# Antibody Fv mutations against a DUF411 protein

The target is a DUF411 domain-containing protein from Hyphomicrobiales, possibly a single domain of it. Its site combines a helical face with several loops.

Target sequence: MSVYKTPWCGCCEAWVEAMKDAGYAVTVQDLEDLTQIKKQAEVSPDLEGCHTAVLDGERQYVLEGHVPLDAIDKLLREEPDMRGIAAPGMPAGSLGMGDDSDAEYNVYAFTGSSADTPQLFYQAGRD

Starting Fv: VH: EVKLEESGGGLVQPGGSMKLSCVASGFDLKYAEVNWVRQSPEKGLEWVAEISFGSKKPVTYYAESVKGRFTISSDKSKRSVYLQMNNLRAEDTGIYFCSLNKDGEDYWGQGTLVTVSS VL: QAVVTQESALTTSPGETVTLTCRSSTGAVTHGHYANWVQEKPDHLFTGLIGGTSNRTPGVPARFSGSLIGDKAALTITGAQTDDEAIYFCALRYKGSWVFGGGTKLTVL

Structure prediction before any mutation:
């Protein structure tokens, strides 16, 4: 997993450490401007979080922002025909933002095409 | 409960030095960002310096107006952040606040007054 | 150097909804600007309200909310109270620095 973040993002570092604790091999690149990485990852402005990760496997997926481990597990299990998943912004209590299992926020799947509406993929704090 | 307490302000002559302290209670500094912000009648709120904590060595940032004169530092065992201010000028006069950002939460102390005057 | 611009003054009434805005001279405000909102009351009493665009600090009343509206950060007070009369500052994060706005004086009549 490759993670792109700004040097000053503490919540991004917390998310990275959670990925390492979950067993992912993580490479971090600090960039002062993430615009080009988010453009290459095909993340629309409406879906942007504070960091961008690329998960390598049989299929390559983009993980945008504070996506929870259960959403990543679902992504890897289902292997949808999507570019990636995003938790827009910095949702309160999300992974790396206090990590409250009761925090409610949405994770969306996206194709990378601006013509396609992002699809609700996972609802944190439900079930 | 998160509580921030600043101390160390007072009267100092131009060219002098002063060290401010900010003690954070009820809070772990890991992954936090601590900032010094000053208020003056002339400039309103002005950001001064930041120390950003991660899993590694803290990273520091400074406003251009204080770079080379001010040093932000920390003692994690005391949950304390410091601002060493050297070669003070009249325009450094103001109320100095520490603020703490973590998990999207923003906490402020009560401030400490710094007066740089002959 | 980036400039952060806020309304200088706004007037509202108890029970009304009021929205304060925070504009960046560099373009649209995004989540990467980490918009923060802080309230100042007499005498120099600062209370952090919102961090990271929309995250309410514990103990802050639920009537305060933060968001992005169009190209600006926004602080919305839903059901303003007389005790909300204060100066409200926003701050935006840029490369290696923070920049504060000039503050909005909110009057509740």
């Amino acid at each position: 997993m490759s993670v792109y973040k700004t040097p000053w993002c503490g919540c991004c570092e917390a998310w990275v450490e959670a990925m390492k604790d979950a067993g992912y091999a993580v490479t971090v690149q600090d960039l002062e401007d993430l615009t080009q990485i988010k453009k290459q990852a095909e993340v629309s402005p409406d879906l942007e979080g504070c960091h961008t990760a690329v998960l390598d496997g049989e299929r390559q997926y983009v993980l945008e922002g504070h996506v929870p481990l259960d959403a990543i597990d679902k992504l890897l299990r289902e292997e949808p025909d999507m570019r990636g998943i995003a938790a827009p912004g910095m949702p309160a209590g999300s992974l790396g933002m206090g990590d409250d299992s009761d925090a409610e926020y949405n994770v969306y799947a996206f194709t990378g095409s601006s013509a396609d509406t992002p699809q609700l993929f996972y609802q944190a704090g439900r079930d | 409960e998160v509580k921030l307490e600043e101390s160390g302000g007072g009267l100092v002559q131009p060219g002098g030095s002063m060290k401010l302290s900010c003690v954070a209670s009820g809070f772990d500094l890991k992954y936090a960002e601590v900032n010094w912000v000053r208020q003056s009648p002339e400039k309103g709120l002005e950001w001064v310096a930041e120390i950003s904590f991660g899993s590694k060595k803290p990273v520091t940032y400074y406003a251009e107006s204080v770079k080379g004169r001010f040093t932000i530092s920390s003692d994690k065992s005391k949950r304390s952040v410091y601002l060493q201010m050297n070669n003070l000028r009249a325009e450094d006069t103001g109320i100095y606040f520490c603020s703490l950002n973590k998990d999207g939460e923003d906490y402020w102390g009560q401030g400490t007054l710094v007066t740089v005057s002959s | 150097q980036a400039v952060v611009t806020q309304e200088s003054a706004l007037t509202t009434s108890p029970g009304e909804t009021v929205t304060l805005t925070c504009r960046s001279s560099t373009g649209a405000v995004t989540h990467g600007h980490y918009a923060n909102w802080v309230q100042e009351k007499p005498d120099h009493l600062f209370t952090g309200l919102i961090g990271g665009t929309s995250n309410r600090t514990p103990g802050v009343p639920a009537r305060f909310s933060g968001s992005l509206i169009g190209d600006k950060a926004a602080l919305t007070i839903t059901g303003a109270q007389t005790d909300d009369e204060a100066i409200y500052f926003c701050a935006l994060r840029y490369k290696g620095s923070w920049v504060f706005g000039g503050g909005t004086k909110l009057t509740v009549l």

The site includes E13, A14 and E17 on a helix, and loops around W8, C50 and G89 to G98. Binder residues carry H: (heavy chain) or L: (light chain) and are numbered sequentially along each chain. Unprefixed residues belong to the target.

All structures and binding effects here are computed, not measured in a laboratory. Each mutant is built on and compared with the reference, the best design so far.

## 1. H:Y31I and L:N55L

With H:Y31I and L:N55L, predicted binding is greatly diminished. In the reference, H:Y31 (CDR-H1) lies against E13 and A14, while L:N55 (CDR-L2) hydrogen-bonds to the backbone of M90 and A92. The mutant has no reliable pose. Isoleucine lacks the flat ring and leucine cannot form those bonds, so either could be responsible.

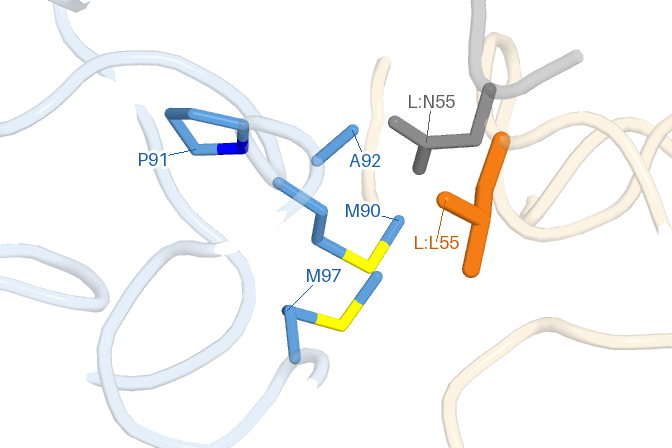
L:N55L near target M90, P91, A92 and M97, with the old side chain gray, the new one orange and target residues blue. Here and below, any dashes link polar atoms that lie close in one sampled model; some don't hold up in repeat predictions, and the text doesn't count them.

## 2. H:S55Y and H:G104P

Upon H:S55Y and H:G104P, the complex is predicted to form far less readily. H:S55 (CDR-H2) rests on E17 and bonds to E13 through its own backbone, and H:G104 (CDR-H3) grazes M97. The mutant's placement is uncertain. Tyrosine's bulk or proline's constraint on the backbone may disturb these loops.

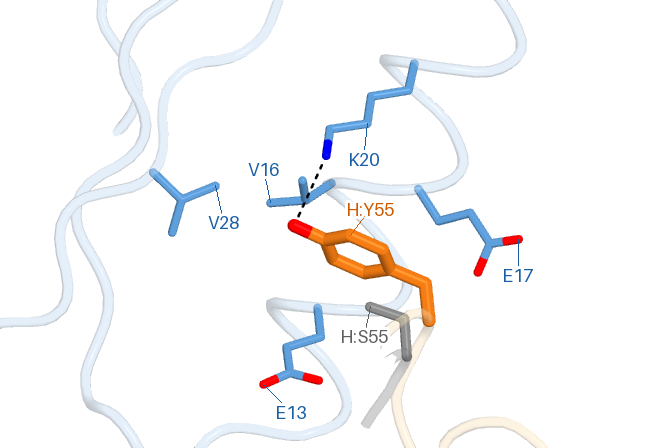
H:S55Y near target E13, V16, E17 and K20.

## 3. L:Y34N and L:G96D

For the L:Y34N and L:G96D mutant, the predicted result is a large loss in binding. L:Y34 (CDR-L1) sits against C50 and M90, and L:G96 (CDR-L3) brushes W8. No dependable complex emerges. A small amide probably replaces the ring poorly between sulfur-containing side chains, and aspartate may add an unwelcome charge near W8.

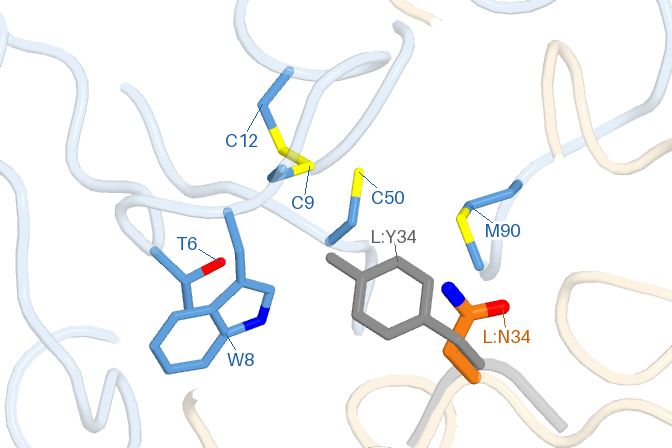
L:Y34N near target W8, C9, C50 and M90.

## 4. H:E33L and H:K57S

The modelled interaction suffers badly with H:E33L and H:K57S. H:E33 (CDR-H1) only skims W8, C9 and G10, and H:K57 (CDR-H2) has no lasting target contact. The mutant nonetheless fails to dock convincingly. Both mutations remove a charge, but such light contacts do not explain the loss.

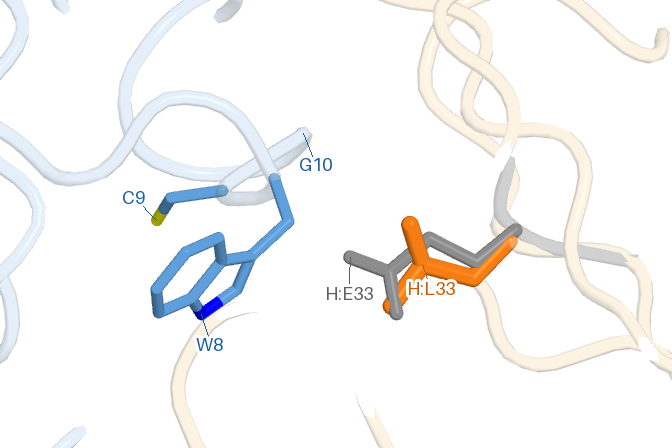
H:E33L laid onto the reference pose, near target W8, C9 and G10.

## 5. L:K95N and L:G96M

L:K95N with L:G96M seems to hurt predicted binding severely. In CDR-L3, L:K95 lies against E32 and L:G96 is at the edge of W8. The mutant has no well-defined pose. Asparagine gives up reach and positive charge beside an acidic residue, and methionine may crowd the tryptophan.

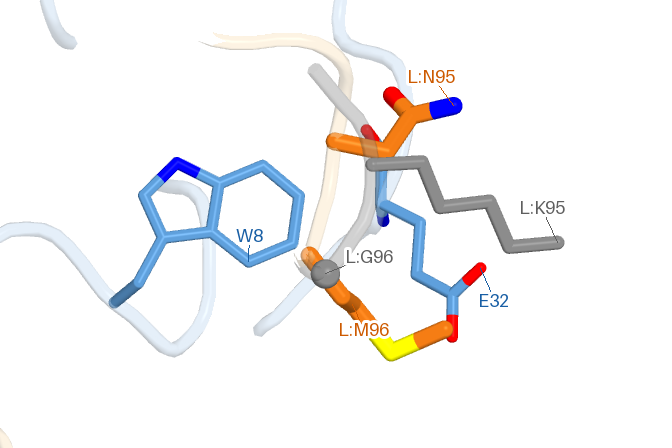
L:K95N and L:G96M near target W8 and E32.

## 6. H:G54P

Against the target, H:G54P is predicted to perform worse than the reference. The CDR-H2 glycine lightly touches E13, and proline reaches P7 as well, just as lightly. Elsewhere, L:K95 loses its contact with E32. The loop may need glycine's small size or flexibility to seat the Fv.

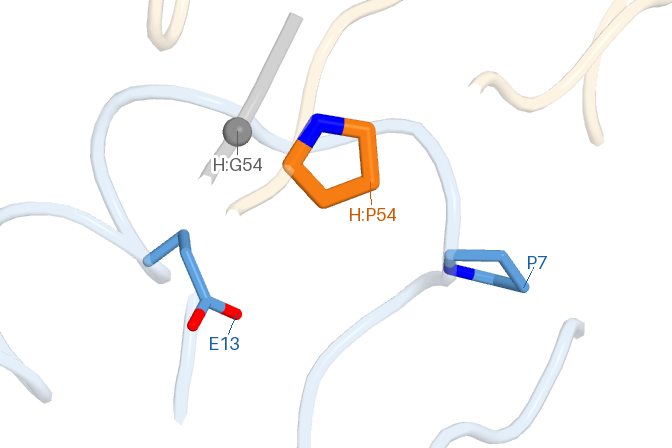
H:G54P near target P7 and E13.

## 7. H:S55Y and H:D103Y

With H:S55Y and H:D103Y, predicted binding is roughly preserved, and the reference stays. H:Y55 trades the bond to E13 for packing against E13 and E17. In CDR-H3, H:D103 contacts M97 and G98 and bonds to the G98 backbone; tyrosine loses that bond but also covers G96. Added surface may offset the lost bonds. The tolerance of H:S55Y here casts suspicion on H:G104P in mutant 2.

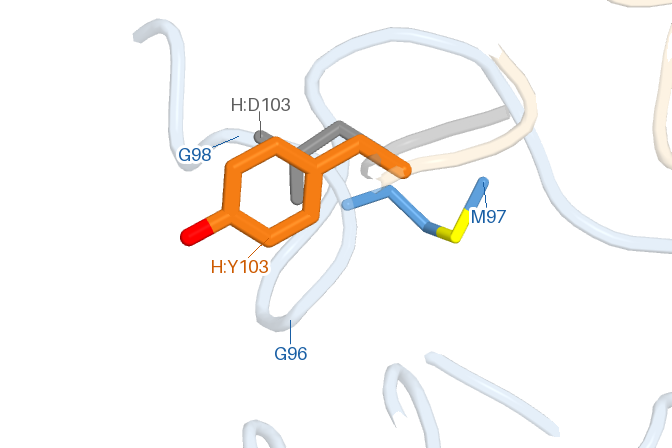
H:D103Y near target G96, M97 and G98.

## 8. L:G52S

Upon L:G52S, the complex is predicted to form more readily. The CDR-L2 glycine hardly reaches M90, whereas serine nestles against it. A small side chain plausibly fills a gap beside the methionine, outweighing the loss of the bond from L:N55 to the A92 backbone. This mutant becomes the reference.

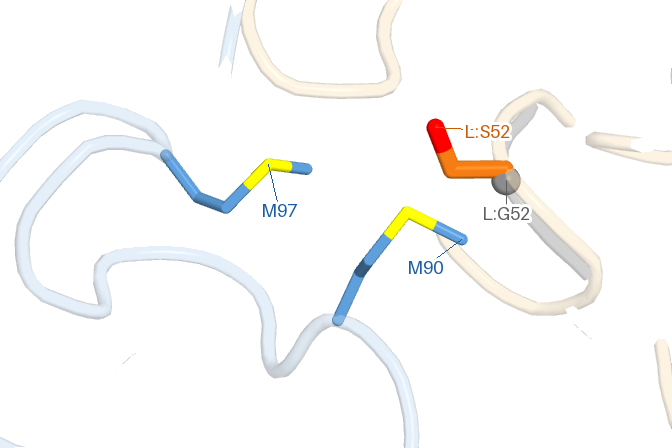
L:G52S near target M90 and M97.

## 9. H:Y31F and H:D103I

For H:Y31F with H:D103I, the predicted result is a large loss relative to the reference. The Fv adopts a different pose. H:F31 leaves E13 and A14 for I37, Q40, A41 and V54, and H:I103 leaves M97 and G98 for Y4 and I37. Isoleucine cannot keep the side-chain bond to G98, and the added hydrophobicity may favor another patch, but neither mutation is isolated.

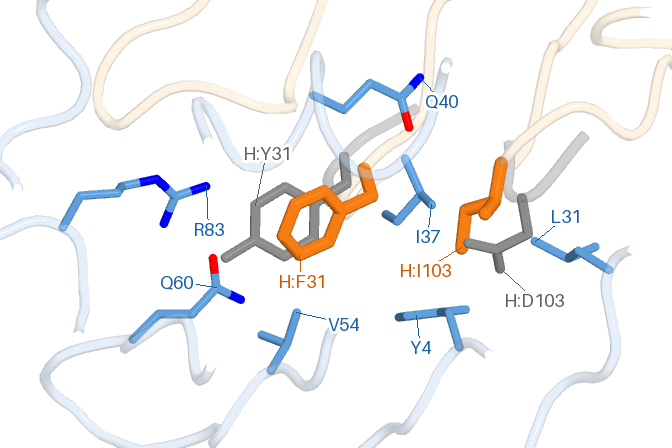
H:Y31F and H:D103I, with the old binder laid onto the new pose, near target Y4, I37, Q40 and V54.

## 10. H:D103N and L:G32L

The modelled interaction benefits from H:D103N and L:G32L. Asparagine retains aspartate's contacts with M97 and G98, including the hydrogen bond, while shedding the charge. In CDR-L1, leucine reaches C50 where glycine had no steady contact. Either the neutral amide or the new nonpolar packing could account for the gain, and both are carried forward.

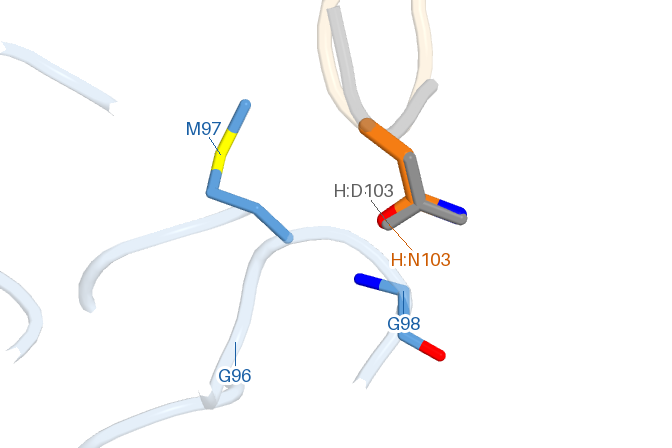
H:D103N near target G96, M97 and G98.

## 11. L:N55W and L:R93W

L:N55W with L:R93W appears to hurt predicted binding badly. L:N55 bonds to the M90 backbone and rests on A92, while L:R93 (CDR-L3) lies against W8. The mutant cannot be placed reliably. Each tryptophan may be too bulky, and the pair removes both an amide and a positive charge.

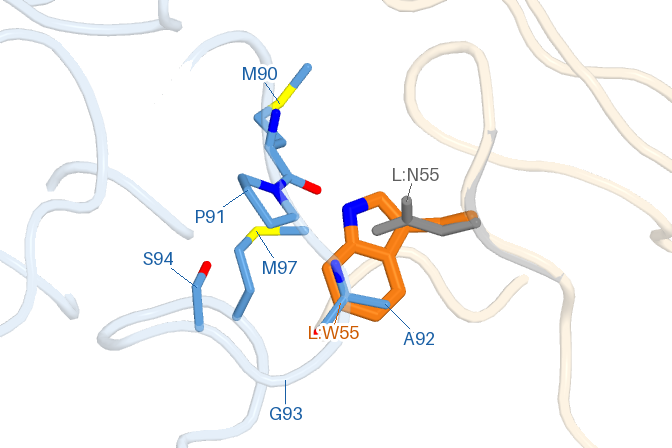
L:N55W laid onto the reference pose, near target M90, P91, A92 and M97.

## 12. H:S55T and L:Y34F

The H:S55T and L:Y34F mutant is predicted to perform far worse than the reference. The original residues meet E13 and E17, and C50 and M90, respectively. Adding a methyl branch at one and removing a hydroxyl at the other leaves no credible pose. The contacts reveal no role for that hydroxyl, so the cause stays open.

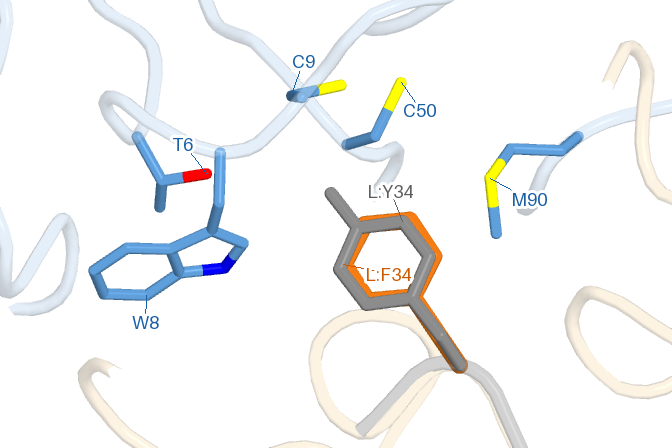
L:Y34F near target W8, C9, C50 and M90.

## 13. L:L32I

With L:L32I, predicted binding is sharply diminished. Leucine sits against C50, but isoleucine only grazes L34, G49 and C50. The two are equal in size and similarly hydrophobic, so shape probably matters: isoleucine branches closer to the backbone and seems to fit less snugly.

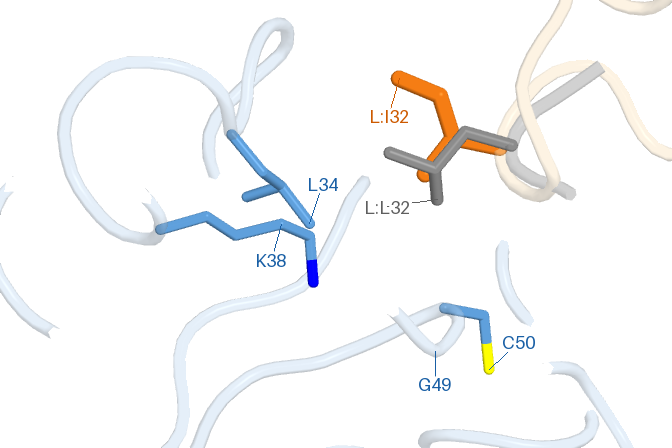
L:L32I near target L34, K38, G49 and C50.

## 14. H:S55N

Upon H:S55N, the complex is predicted to form about as readily, and the mutation is not kept. Asparagine retains the bond from its own backbone to E13 and adds one to the E13 backbone, but no longer rests on E17. The exchange appears to be even.

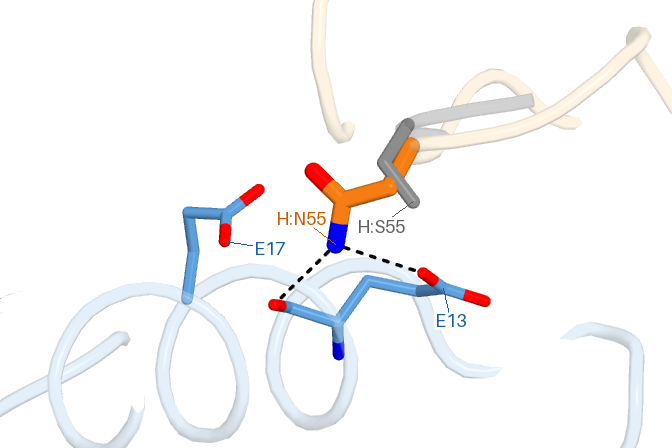
H:S55N near target E13 and E17.

## 15. H:Y31F and L:G96A

For H:Y31F with L:G96A, the predicted result is a gain over the reference, and both are kept. Phenylalanine extends tyrosine's contacts with E13 and A14 to G10 and E17, and H:K30 gains a salt bridge with E17. Alanine, like glycine, just brushes W8. Meanwhile H:S55 lets go of E13 and E17, and L:Y34 of C50.

The ring may settle better on the helix without its hydroxyl, although alanine could also contribute. The result also makes H:D103I the likelier problem in mutant 9.

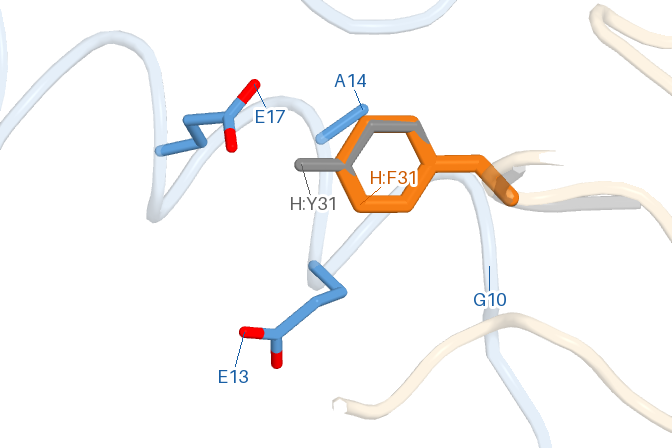
H:Y31F near target G10, E13, A14 and E17.

## 16. H:G54Y and L:R93Q

The modelled interaction suffers heavily with H:G54Y and L:R93Q. Where glycine skimmed G10 and E13, tyrosine lies against W8, C9 and G10 and bonds to the W8 backbone. L:K95 also gains a bond to W8, L:L32 reaches L34, and L:Y34 regains C50. However, glutamine only grazes W8, and framework residue H:Y61 loses its hold on it. The new contacts apparently cannot make up for the disturbed packing around this tryptophan.

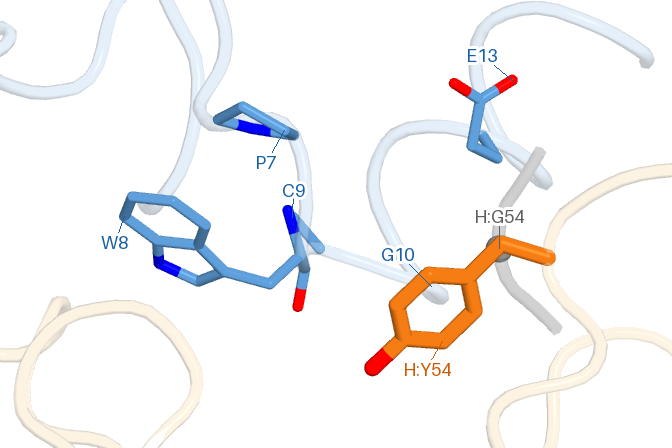
H:G54Y near target P7, W8, C9 and G10.

## 17. L:R93W

L:R93W alone seems to hurt predicted binding severely. Arginine lies against W8, and with tryptophan no trustworthy pose remains. Since the glutamine mutant also fares poorly, the position may need a long, positively charged side chain, which can lie along an aromatic face. This mutation could also suffice to explain mutant 11.

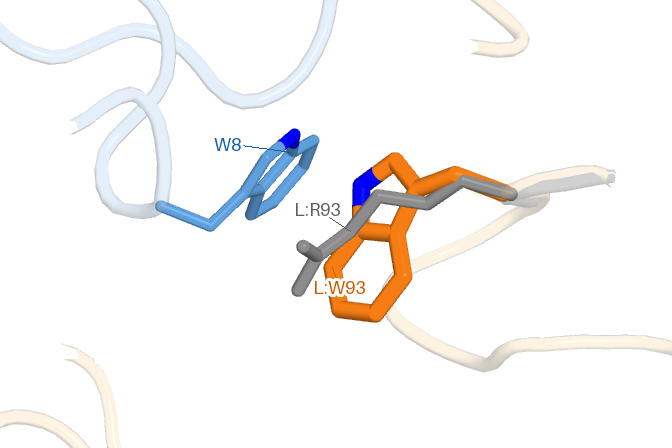
L:R93W laid onto the reference pose, near target W8.

## What the target wants

The best design is mutant 15, carrying H:Y31F, H:D103N, L:G32L, L:G52S and L:G96A. It has a confidently modelled interface and is predicted to bind far better than the starting Fv.

Final Fv: VH: EVKLEESGGGLVQPGGSMKLSCVASGFDLKFAEVNWVRQSPEKGLEWVAEISFGSKKPVTYYAESVKGRFTISSDKSKRSVYLQMNNLRAEDTGIYFCSLNKNGEDYWGQGTLVTVSS VL: QAVVTQESALTTSPGETVTLTCRSSTGAVTHLHYANWVQEKPDHLFTGLIGSTSNRTPGVPARFSGSLIGDKAALTITGAQTDDEAIYFCALRYKASWVFGGGTKLTVL

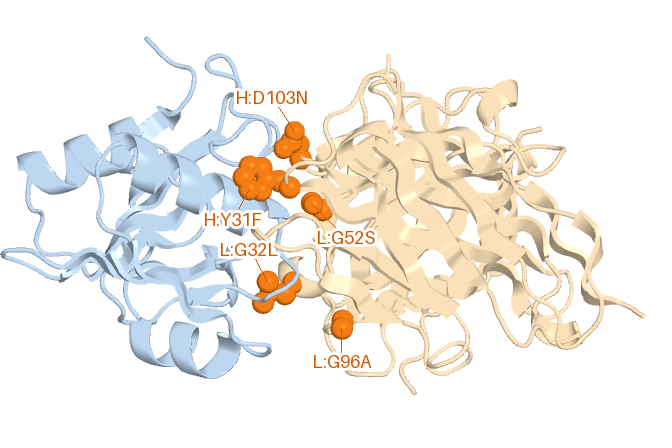
The final complex, with the target pale blue, the binder pale orange and the side chains that differ from the start as orange spheres.

On the target helix, the predictions favor an aromatic ring at H:F31, with H:K30 pairing with E17. Target W8 is held by H:Y61, L:R93 and L:K95, and the arginine is especially worth keeping. Target C50 prefers leucine to isoleucine at L:32.

Along the loop from G89 to G98, L:H31 meets G89, while L:Y34 and the small L:S52 flank M90. The amides of L:N55 and H:N103 suit the exposed backbone at M90 and G98.

The predictions argue against proline at H:54, isoleucine at L:32 and tryptophan at L:93. Evidence from paired mutations, which is less certain, also discourages replacing L:Y34 or L:N55, introducing isoleucine at H:103 or proline at H:104, and going beyond alanine in size at L:96. Overall, they favor modest additions that fill gaps while preserving the packing around W8.